# Design review: a nanobody against Clostridiaceae ADP-ribose pyrophosphatase

Target, ADP-ribose pyrophosphatase: MNFSEKTIKKDTIYNGKIIEVNLHTVRLPNGRESKREIVNHPGGVAILAYKDSDTIFMVEQFRKPIERSILEIPAGKIEKNEDIETCGIRELEEEIGYKAGKFEYIGKVVTSPGFCDEYIYIFKAEDLYKGRDDIGDEDEFIDVKEVKLSRVKDMIKKGEIIDAKTICAFMMV

Starting nanobody (VHH): QLQLVESGGGLVQAGGSMRLSCAASRNVFLFYMGWHRQAPGKQRELVAKIFVDRPNYADSVKGRFTISRDNTKNTVYLQMNSLKVEDTAVYYCAARKLRSSESYWGQGTQVTVSS

Here is the predicted structure of the unmutated complex.
């Protein structure tokens, strides 16, 4: 059965630096019309970066929408016309200062598909070596943490790791 | 060994449409798949590439060409609309694994756009 909803009309509500918010009038499979509030986002990459076989690098950064710092795997937004391999390599170096000898795609997730078209493409990085010392944007404040893989399941259960893409990445390895 | 076989090329009038296909001899799910073209007297240039479901396009074809893939058939497509005489070239399918220096190429298919 095809349950797709054809867009009849699209009204732009907000056009920002990162996201666009649109109100779609759609045709439902039963022929009726409805509205969909949709956020368009360029998507991102996230990197499960192995310091060694037992330890990964994570980052802690403040997330304004939830008003707290949380622990995440390195991640960043895909820039205009940037392919996701290039993005992943760039974000890894910008966030933790390392390059990778091995870099492997391991899966993708949607973050909030009920209203946002954001995909996160997840990579595994191994055989890390030091990259450039200047890390990230001037207005990004990131603490790099080393986390033992043996602790991750317990940290998730205790709510010490709550970031969805991070939890999903651990399920992919 | 990975083999790539292009099909779908030929002669088309300007403003027309054409669809190229590239059949791979084995699973290419984790490959960058792409189309390059070489016009007479010019160097080979990237037209479009796709990894997983994320396409990238050269500026000269953006909005007119669409790359897609069917992983169950190990096949990559290039839908070319609003063709221009300057799109005339030999089109090559290419495949590359992430972080690999090794690229695989098809033999090419001629696309000729007449005015």
């Amino acid at each position: 059965m095809n349950f797709s909803e054809k867009t009849i009309k699209k009204d732009t509500i907000y056009n920002g630096k990162i996201i666009e918010v649109n109100l779609h009038t759609v045709r439902l499979p039963n022929g009726r019309e409805s509205k969909r509030e949709i956020v368009n986002h360029p998507g991102g990459v996230a990197i499960l970066a192995y310091k060694d076989s037992d330890t990964i690098f994570m980052v802690e950064q403040f997330r304004k929408p939830i008003e707290r710092s949380i622990l995440e795997i390195p991640a960043g937004k895909i820039e205009k016309n940037e392919d996701i391999e290039t993005c992943g390599i760039r974000e890894l170096e910008e966030e933790i200062g390392y390059k990778a000898g091995k870099f492997e795609y391991i899966g993708k997730v949607v973050t909030s598909p009920g209203f946002c078209d954001e995909y996160i493409y997840i990579f595994k990085a191994e055989d890390l070596y030091k990259g450039r010392d200047d890390i990230g944007d001037e207005d990004e404040f990131i603490d790099v943490k080393e986390v033992k893989l043996s602790r991750v399941k317990d940290m998730i259960k205790k709510g010490e790791i709550i970031d969805a893409k991070t939890i999903c990445a651990f399920m992919m390895v | 060994q990975l083999q790539l076989v292009e099909s779908g090329g030929g002669l088309v009038q300007a403003g027309g449409s054409m669809r190229l296909s590239c059949a791979a001899s084995r699973n290419v799910f984790l490959f960058y798949m792409g189309w390059h073209r070489q016009a007479p007297g010019k160097q080979r240039e990237l037209v479009a590439k796709i990894f997983v479901d994320r396409p990238n396009y050269a500026d000269s074809v953006k909005g007119r060409f669409t790359i897609s893939r069917d992983n169950t058939k190990n096949t990559v497509y290039l839908q070319m609309n609003s063709l221009k005489v300057e799109d005339t070239a030999v089109y090559y399918c290419a495949a590359r694994k992430l972080r690999s220096s090794e690229s695989y190429w098809g033999q090419g298919t001629q696309v000729t756009v007449s005015s």

The site has an acidic side, where target D83 lies in a loop and E85 in the adjoining helix. Beside it is a largely hydrophobic surface formed by target I78, I84 and the strand residues F103, Y105, Y121 and F123, with K108 supplying a positive charge. All three CDRs of the starting binder make contact.

Numbering is sequential along each chain and follows no antibody scheme. All structures and effects on binding are computed predictions, not measurements. Each variant is compared with the baseline, the best design up to that point.

## R54H

With R54H, the binder is predicted to outperform the starting design by a wide margin. In CDR2, arginine lies against target I78, I84 and Y121 and hydrogen-bonds to the P42 backbone. Histidine gives up that bond but keeps the packing. Elsewhere, binder F29 reaches target Y105, binder F51 reaches target F123, and binder Y32 bonds to the target's I84 backbone.

The compact ring may let neighboring residues settle closer to the hydrophobic surface. R54H enters the baseline.

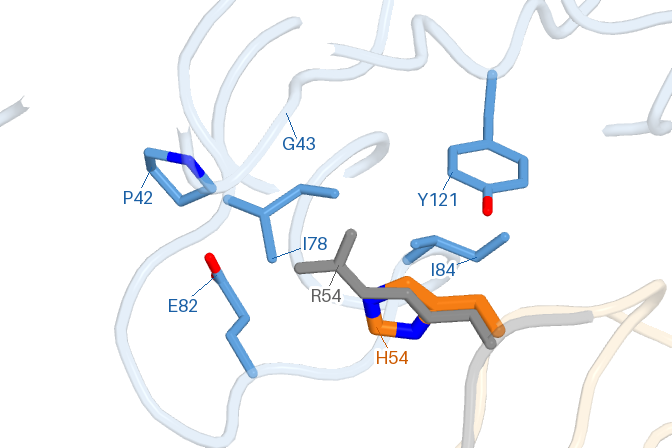
R54H, with the old side chain in gray, the new one in orange, and target residues including P42, I78, I84 and Y121 in blue. Only one of the repeated predictions is pictured each time, with dashes for its possible hydrogen bonds; the text goes by what most predictions agree on, which may be fewer bonds.

## L98F

Introduced into this binder, L98F is a predicted setback for binding. In CDR3, phenylalanine touches the same target residues as leucine: E85, F103, E104 and F123. Binder Y32 and R99 gain polar contacts with target E85, but Y32 loses target D83 and I84, and binder L30 leaves target Y105. The larger ring may be accommodated at CDR1's expense. Leucine stays.

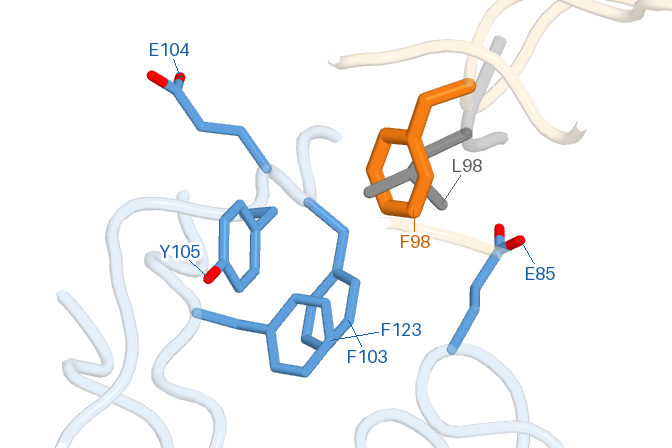
L98F beside target E85, F103, E104, Y105 and F123.

## R99L

The R99L variant is a keeper, predicted to bind the target better. This CDR3 arginine rests on target I89 and F103 and hydrogen-bonds to the A100 backbone. Leucine keeps that packing and the bond from its own backbone to target E85, while trading the A100 bond for contact with K102. Binder Y32 loses its bonds to the target backbone.

A neutral, hydrophobic side chain plausibly suits I89 and F103 while avoiding a positive charge near K102. The baseline is now R54H/R99L.

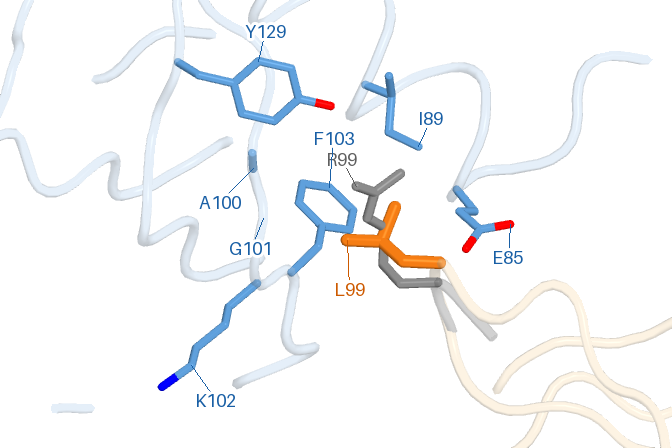
R99L among target residues including E85, I89, A100, K102 and F103.

## Y32D

Applied to the baseline, Y32D is expected to strongly disfavor binding. The CDR1 tyrosine lies across target D83 and E85. The variant cannot be placed reliably on the target, so its contacts are unknown, but repulsion between the new carboxylate and those two acids is a likely cause. The mutation is discarded.

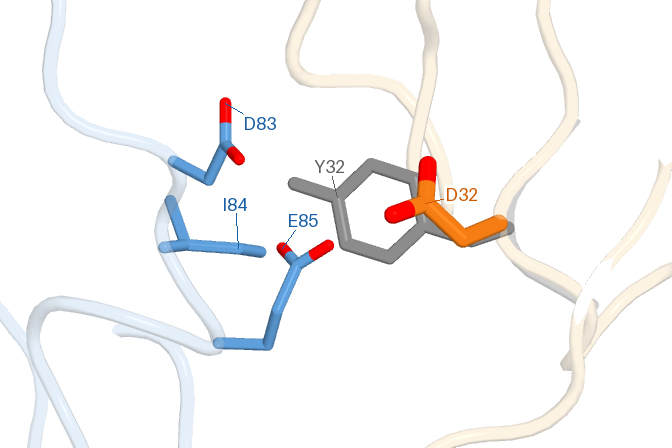
Y32D with target D83, I84 and E85.

## L98N

In the prediction, L98N seems highly unfavorable to binding. Leucine sits against target E85, F103 and F123, whereas asparagine only grazes E85. Binder Y32 and L99 gain contacts with E85, but binder R96 loses its salt bridge to it, and L99 leaves target I89. A polar amide is probably a poor partner for the two phenylalanines, and the rest of CDR3 may loosen as a result. The baseline stands.

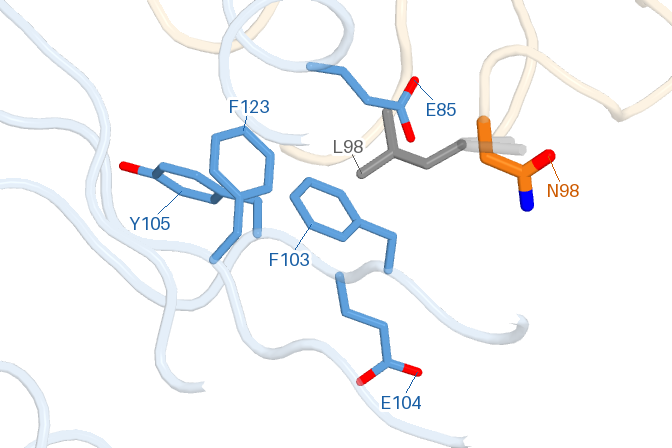
L98N near target E85, F103, E104, Y105 and F123.

## L98Y

With L98Y, the modelled binder appears to bind far less tightly. Tyrosine retains leucine's partners, adds target E104 and Y105, and hydrogen-bonds to the F103 backbone. However, binder Y32 and K49 stop packing against target D83, although Y32 gains a bond to E85, and binder F51 loses target F123. Extra contact at one position may come at the cost of fit elsewhere. The mutation is not kept.

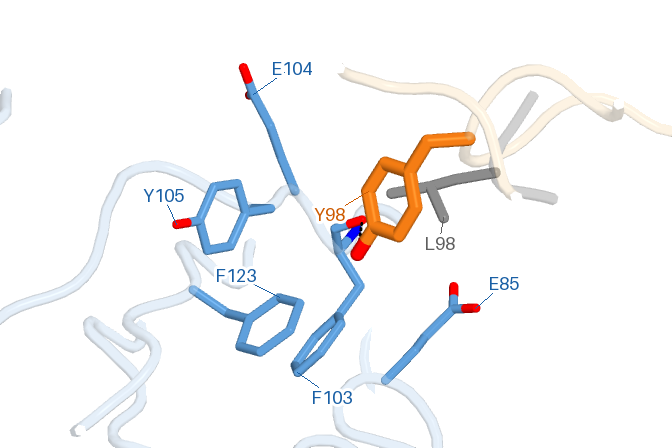
L98Y with target E85, F103, E104, Y105 and F123, the old binder laid onto the new pose.

## L98K

Carrying L98K, the binder is predicted to fall far short of the baseline. Lysine gives up leucine's packing and finds no lasting partner, even with target E85 nearby. That glutamate also loses its salt bridge with binder R96 and its bond to the binder's L99 backbone. The position seems to need hydrophobic contact more than a complementary charge, and leucine remains.

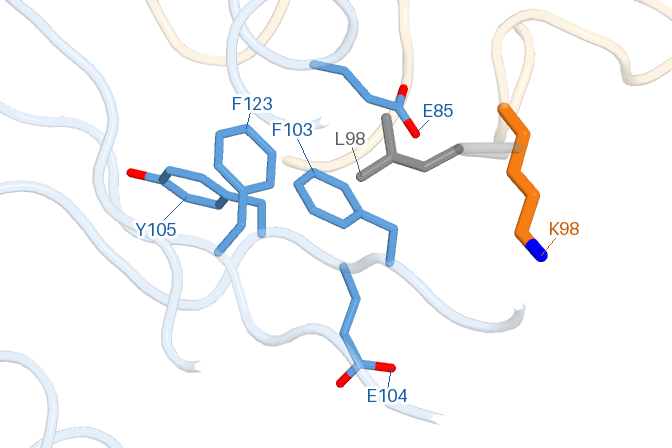
L98K alongside target E85, F103, E104, Y105 and F123.

## Y32N

Introduced into the baseline, Y32N is a roughly neutral change for predicted binding. Tyrosine's packing against target D83 and E85 gives way to a hydrogen bond from asparagine to E85, so the ring appears dispensable. Asparagine is about the size of aspartate, which suggests that charge was the trouble with Y32D. With no clear gain, Y32 stays.

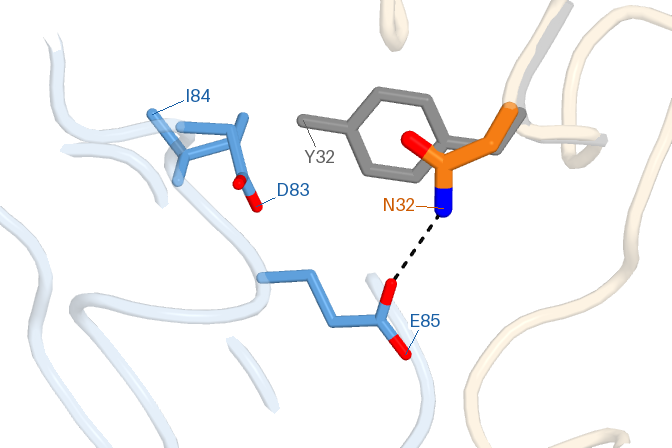
Y32N beside target D83, I84 and E85.

## R96H

The R96H variant is one to drop, with far worse predicted binding. In CDR3, arginine forms a salt bridge with target E85. Histidine is shorter and mostly uncharged, so it probably cannot maintain that pairing, though the modelled complex is too uncertain to show its contacts.

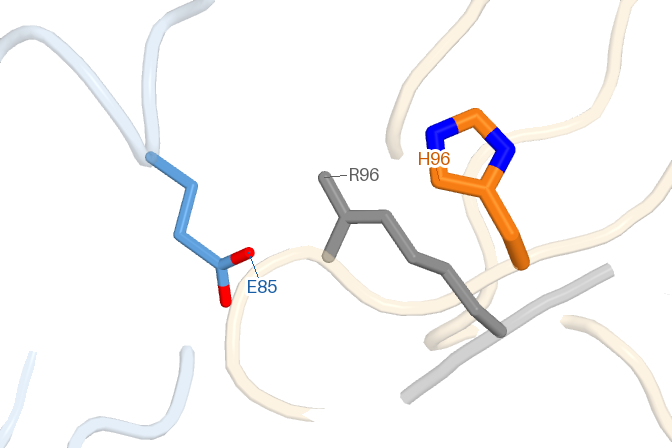
R96H with target E85.

## V52Q

Applied to the baseline, V52Q disfavors binding in the prediction. This CDR2 valine rests against target Y105. Glutamine instead hydrogen-bonds to Y105 and K108 and lies along the lysine.

Surrounding contacts shift both ways: binder F51 gains target Y121, for example, while binder F29 loses target Y105 and binder Y32 loses its packing against target E85. The new polar bonds apparently do not repay the lost packing. Valine is retained.

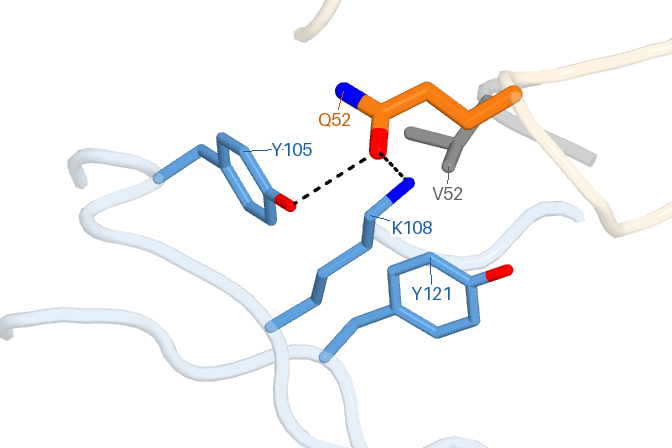
V52Q with target Y105, K108 and Y121, the old binder laid onto the new pose.

## N56D

With N56D, the binder is expected to hold the target much less tightly. The CDR2 asparagine hydrogen-bonds to the backbone of target N81 and E82 and touches D83. No dependable binding geometry emerges for the variant. Aspartate removes the amide's hydrogen-bond donor and brings negative charge to an acidic loop, and either could explain the loss. The baseline is unchanged.

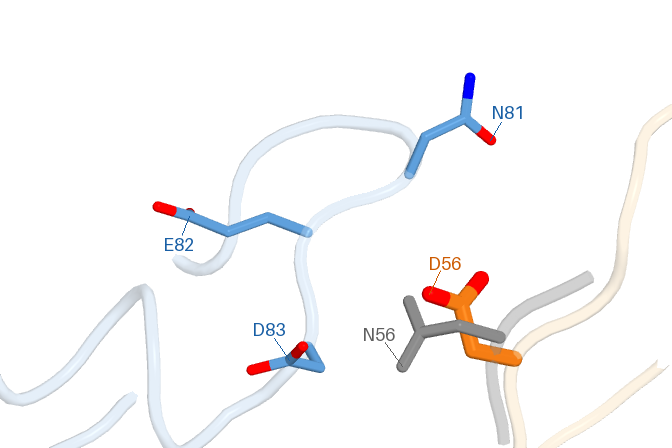
N56D beside target N81, E82 and D83.

## L98F in the R54H/R99L background

With L98F placed next to L99, the binder is predicted to underperform the baseline by a wide margin. Phenylalanine again matches leucine's partners, here target E85, F103 and F123. Binder Y32 gains bonds to the target backbone, while binder L99 loses target K102. These small shifts do not explain so large a loss, but phenylalanine is disfavored in both backgrounds and is set aside.

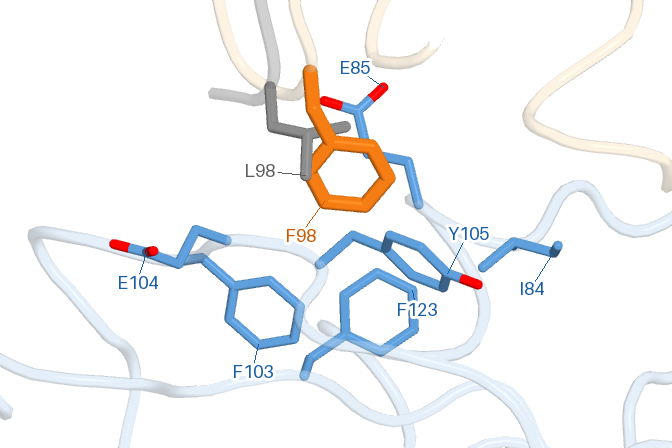
L98F among target residues including I84, E85, F103 and F123.

## V52I

Introduced into this binder, V52I leaves predicted binding about the same. Isoleucine contacts target Y105 as valine does, and its extra carbon finds no new partner. Together with V52Q, this suggests that nonpolar character matters more here than a small change in size. The baseline keeps valine.

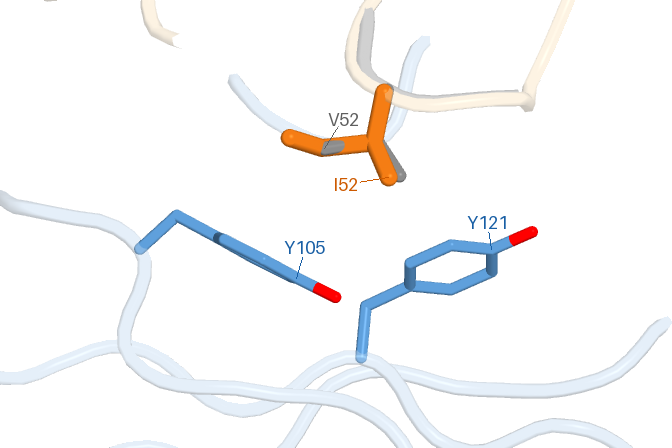
V52I near target Y105 and Y121.

## D53Q

The D53Q variant is predicted to bind far worse and is dropped. In CDR2, aspartate forms a salt bridge with target K108 and both touches and hydrogen-bonds to Y121. Glutamine loses these interactions and lies against target Y119 instead. Among other shifts, binder F29 and F51 lose target Y105 and F123, respectively. The charge pair may help hold the binder in register on the strands.

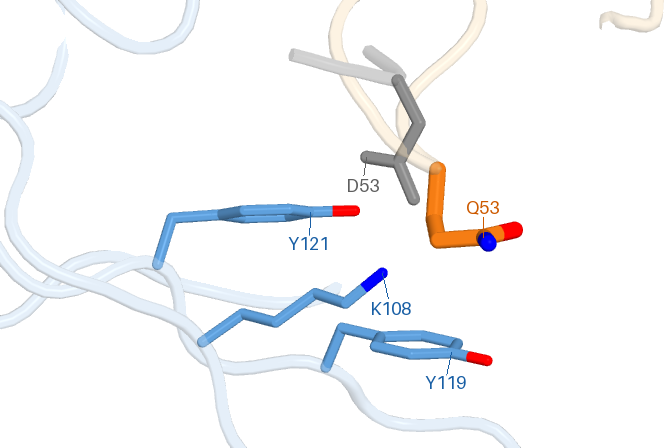
D53Q with target K108, Y119 and Y121.

## D53S

Applied to the baseline, D53S is computed to disfavor binding heavily. The variant's placement is too doubtful to read contacts from. Serine is small and can hydrogen-bond, but it cannot replace the salt bridge to target K108. Since a longer and a shorter neutral residue both fare poorly, the negative charge probably matters. D53 stays.

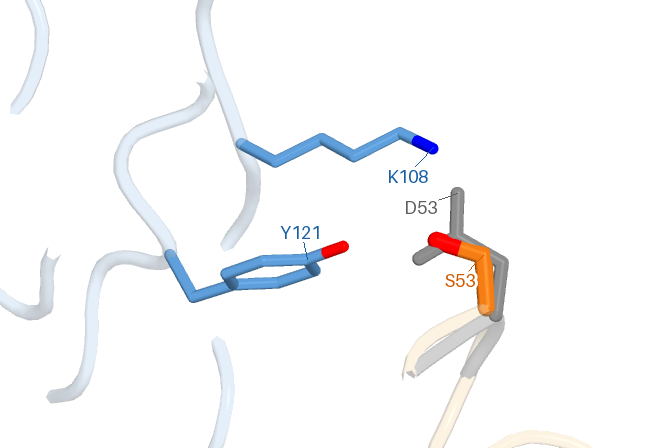
D53S with target K108 and Y121, the variant laid onto the earlier design's pose.

## H54Q

Placed in the baseline, H54Q seems unfavorable to predicted binding. Glutamine keeps histidine's contacts with target I84 and Y121 and adds a hydrogen bond to Y121, but no longer reaches I78. Binder N56 also loses its bond to the target's N81 backbone. A flexible amide may fill this space less well than a flat ring, and histidine is retained.

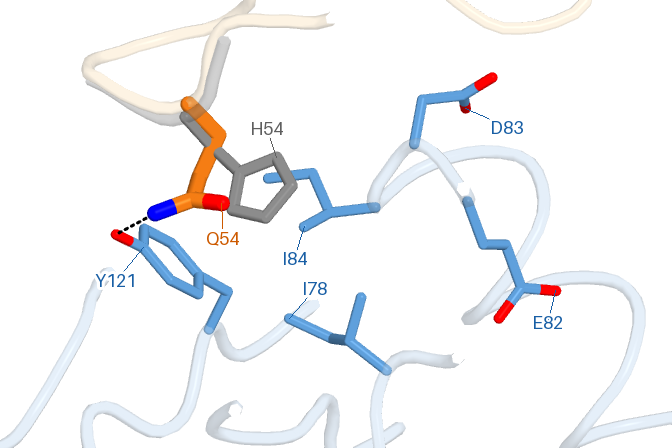
H54Q among target I78, E82, D83, I84 and Y121.

## H54R

With H54R, which restores the starting residue, the modelled binder appears to bind less tightly. Arginine keeps the packing against target I78, I84 and Y121 and recovers the P42 backbone bond. Binder N56, however, loses its bonds to target N81 and E82. As with glutamine, the cost may lie in disturbing a neighbor. H54 stays.

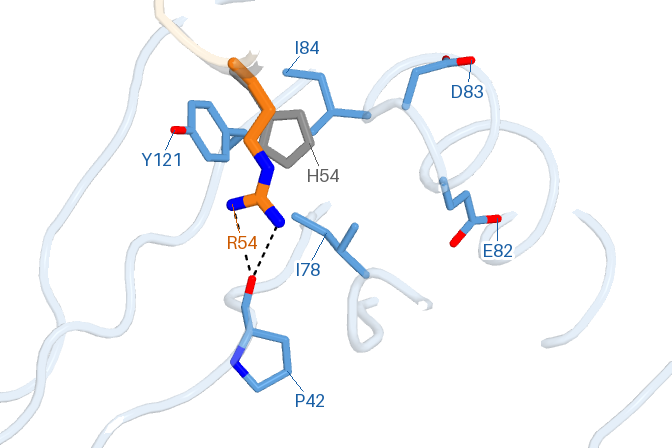
H54R among target residues including P42, I78, I84 and Y121.

## N56K

With N56K, the binder is predicted to perform far below the baseline. No trustworthy arrangement of the complex is found. Lysine's charge might seem suited to target E82 and D83, but its long side chain probably cannot reproduce asparagine's close bonds to the N81 and E82 backbone. The mutation is not carried forward.

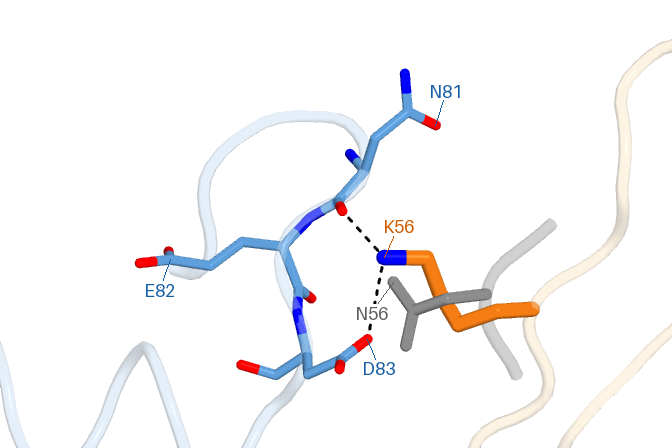
N56K beside target N81, E82 and D83.

## R54H/R99L and what the target favors

The best design overall is R54H/R99L: QLQLVESGGGLVQAGGSMRLSCAASRNVFLFYMGWHRQAPGKQRELVAKIFVDHPNYADSVKGRFTISRDNTKNTVYLQMNSLKVEDTAVYYCAARKLLSSESYWGQGTQVTVSS

It is predicted to bind far better than the starting nanobody, with moderate confidence in the modelled interface.

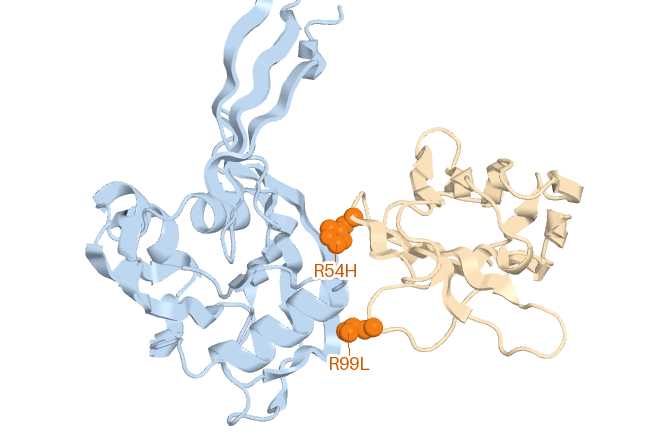
The whole final complex, with the target in pale blue, the binder in pale orange, and binder H54 and L99 as orange spheres.

On the hydrophobic surface, the predictions favor moderately sized side chains. Binder position 98 prefers leucine against target F103 and F123, and position 99 prefers leucine to arginine beside target I89 and K102. Histidine is the best residue tried at binder position 54, facing target I78, I84 and Y121. Valine or isoleucine serves at position 52 against target Y105. Binder F29, L30 and F51 add packing but are untested.

Among the polar contacts, the predictions favor keeping binder D53 paired with target K108, binder R96 paired with target E85, and the neutral amide of binder N56 against the target's N81 and E82 backbone. Position 32 accepts tyrosine or asparagine. Binder K49 and K62, also untested, engage target D83 and N81, respectively.

The predictions argue against an acid at binder position 32, either charge at 56, loss of charge at 53 or 96, glutamine at 52 or 54, and aromatic or polar replacements at 98. They also caution against pursuing an extra hydrogen bond at the expense of neighboring contacts.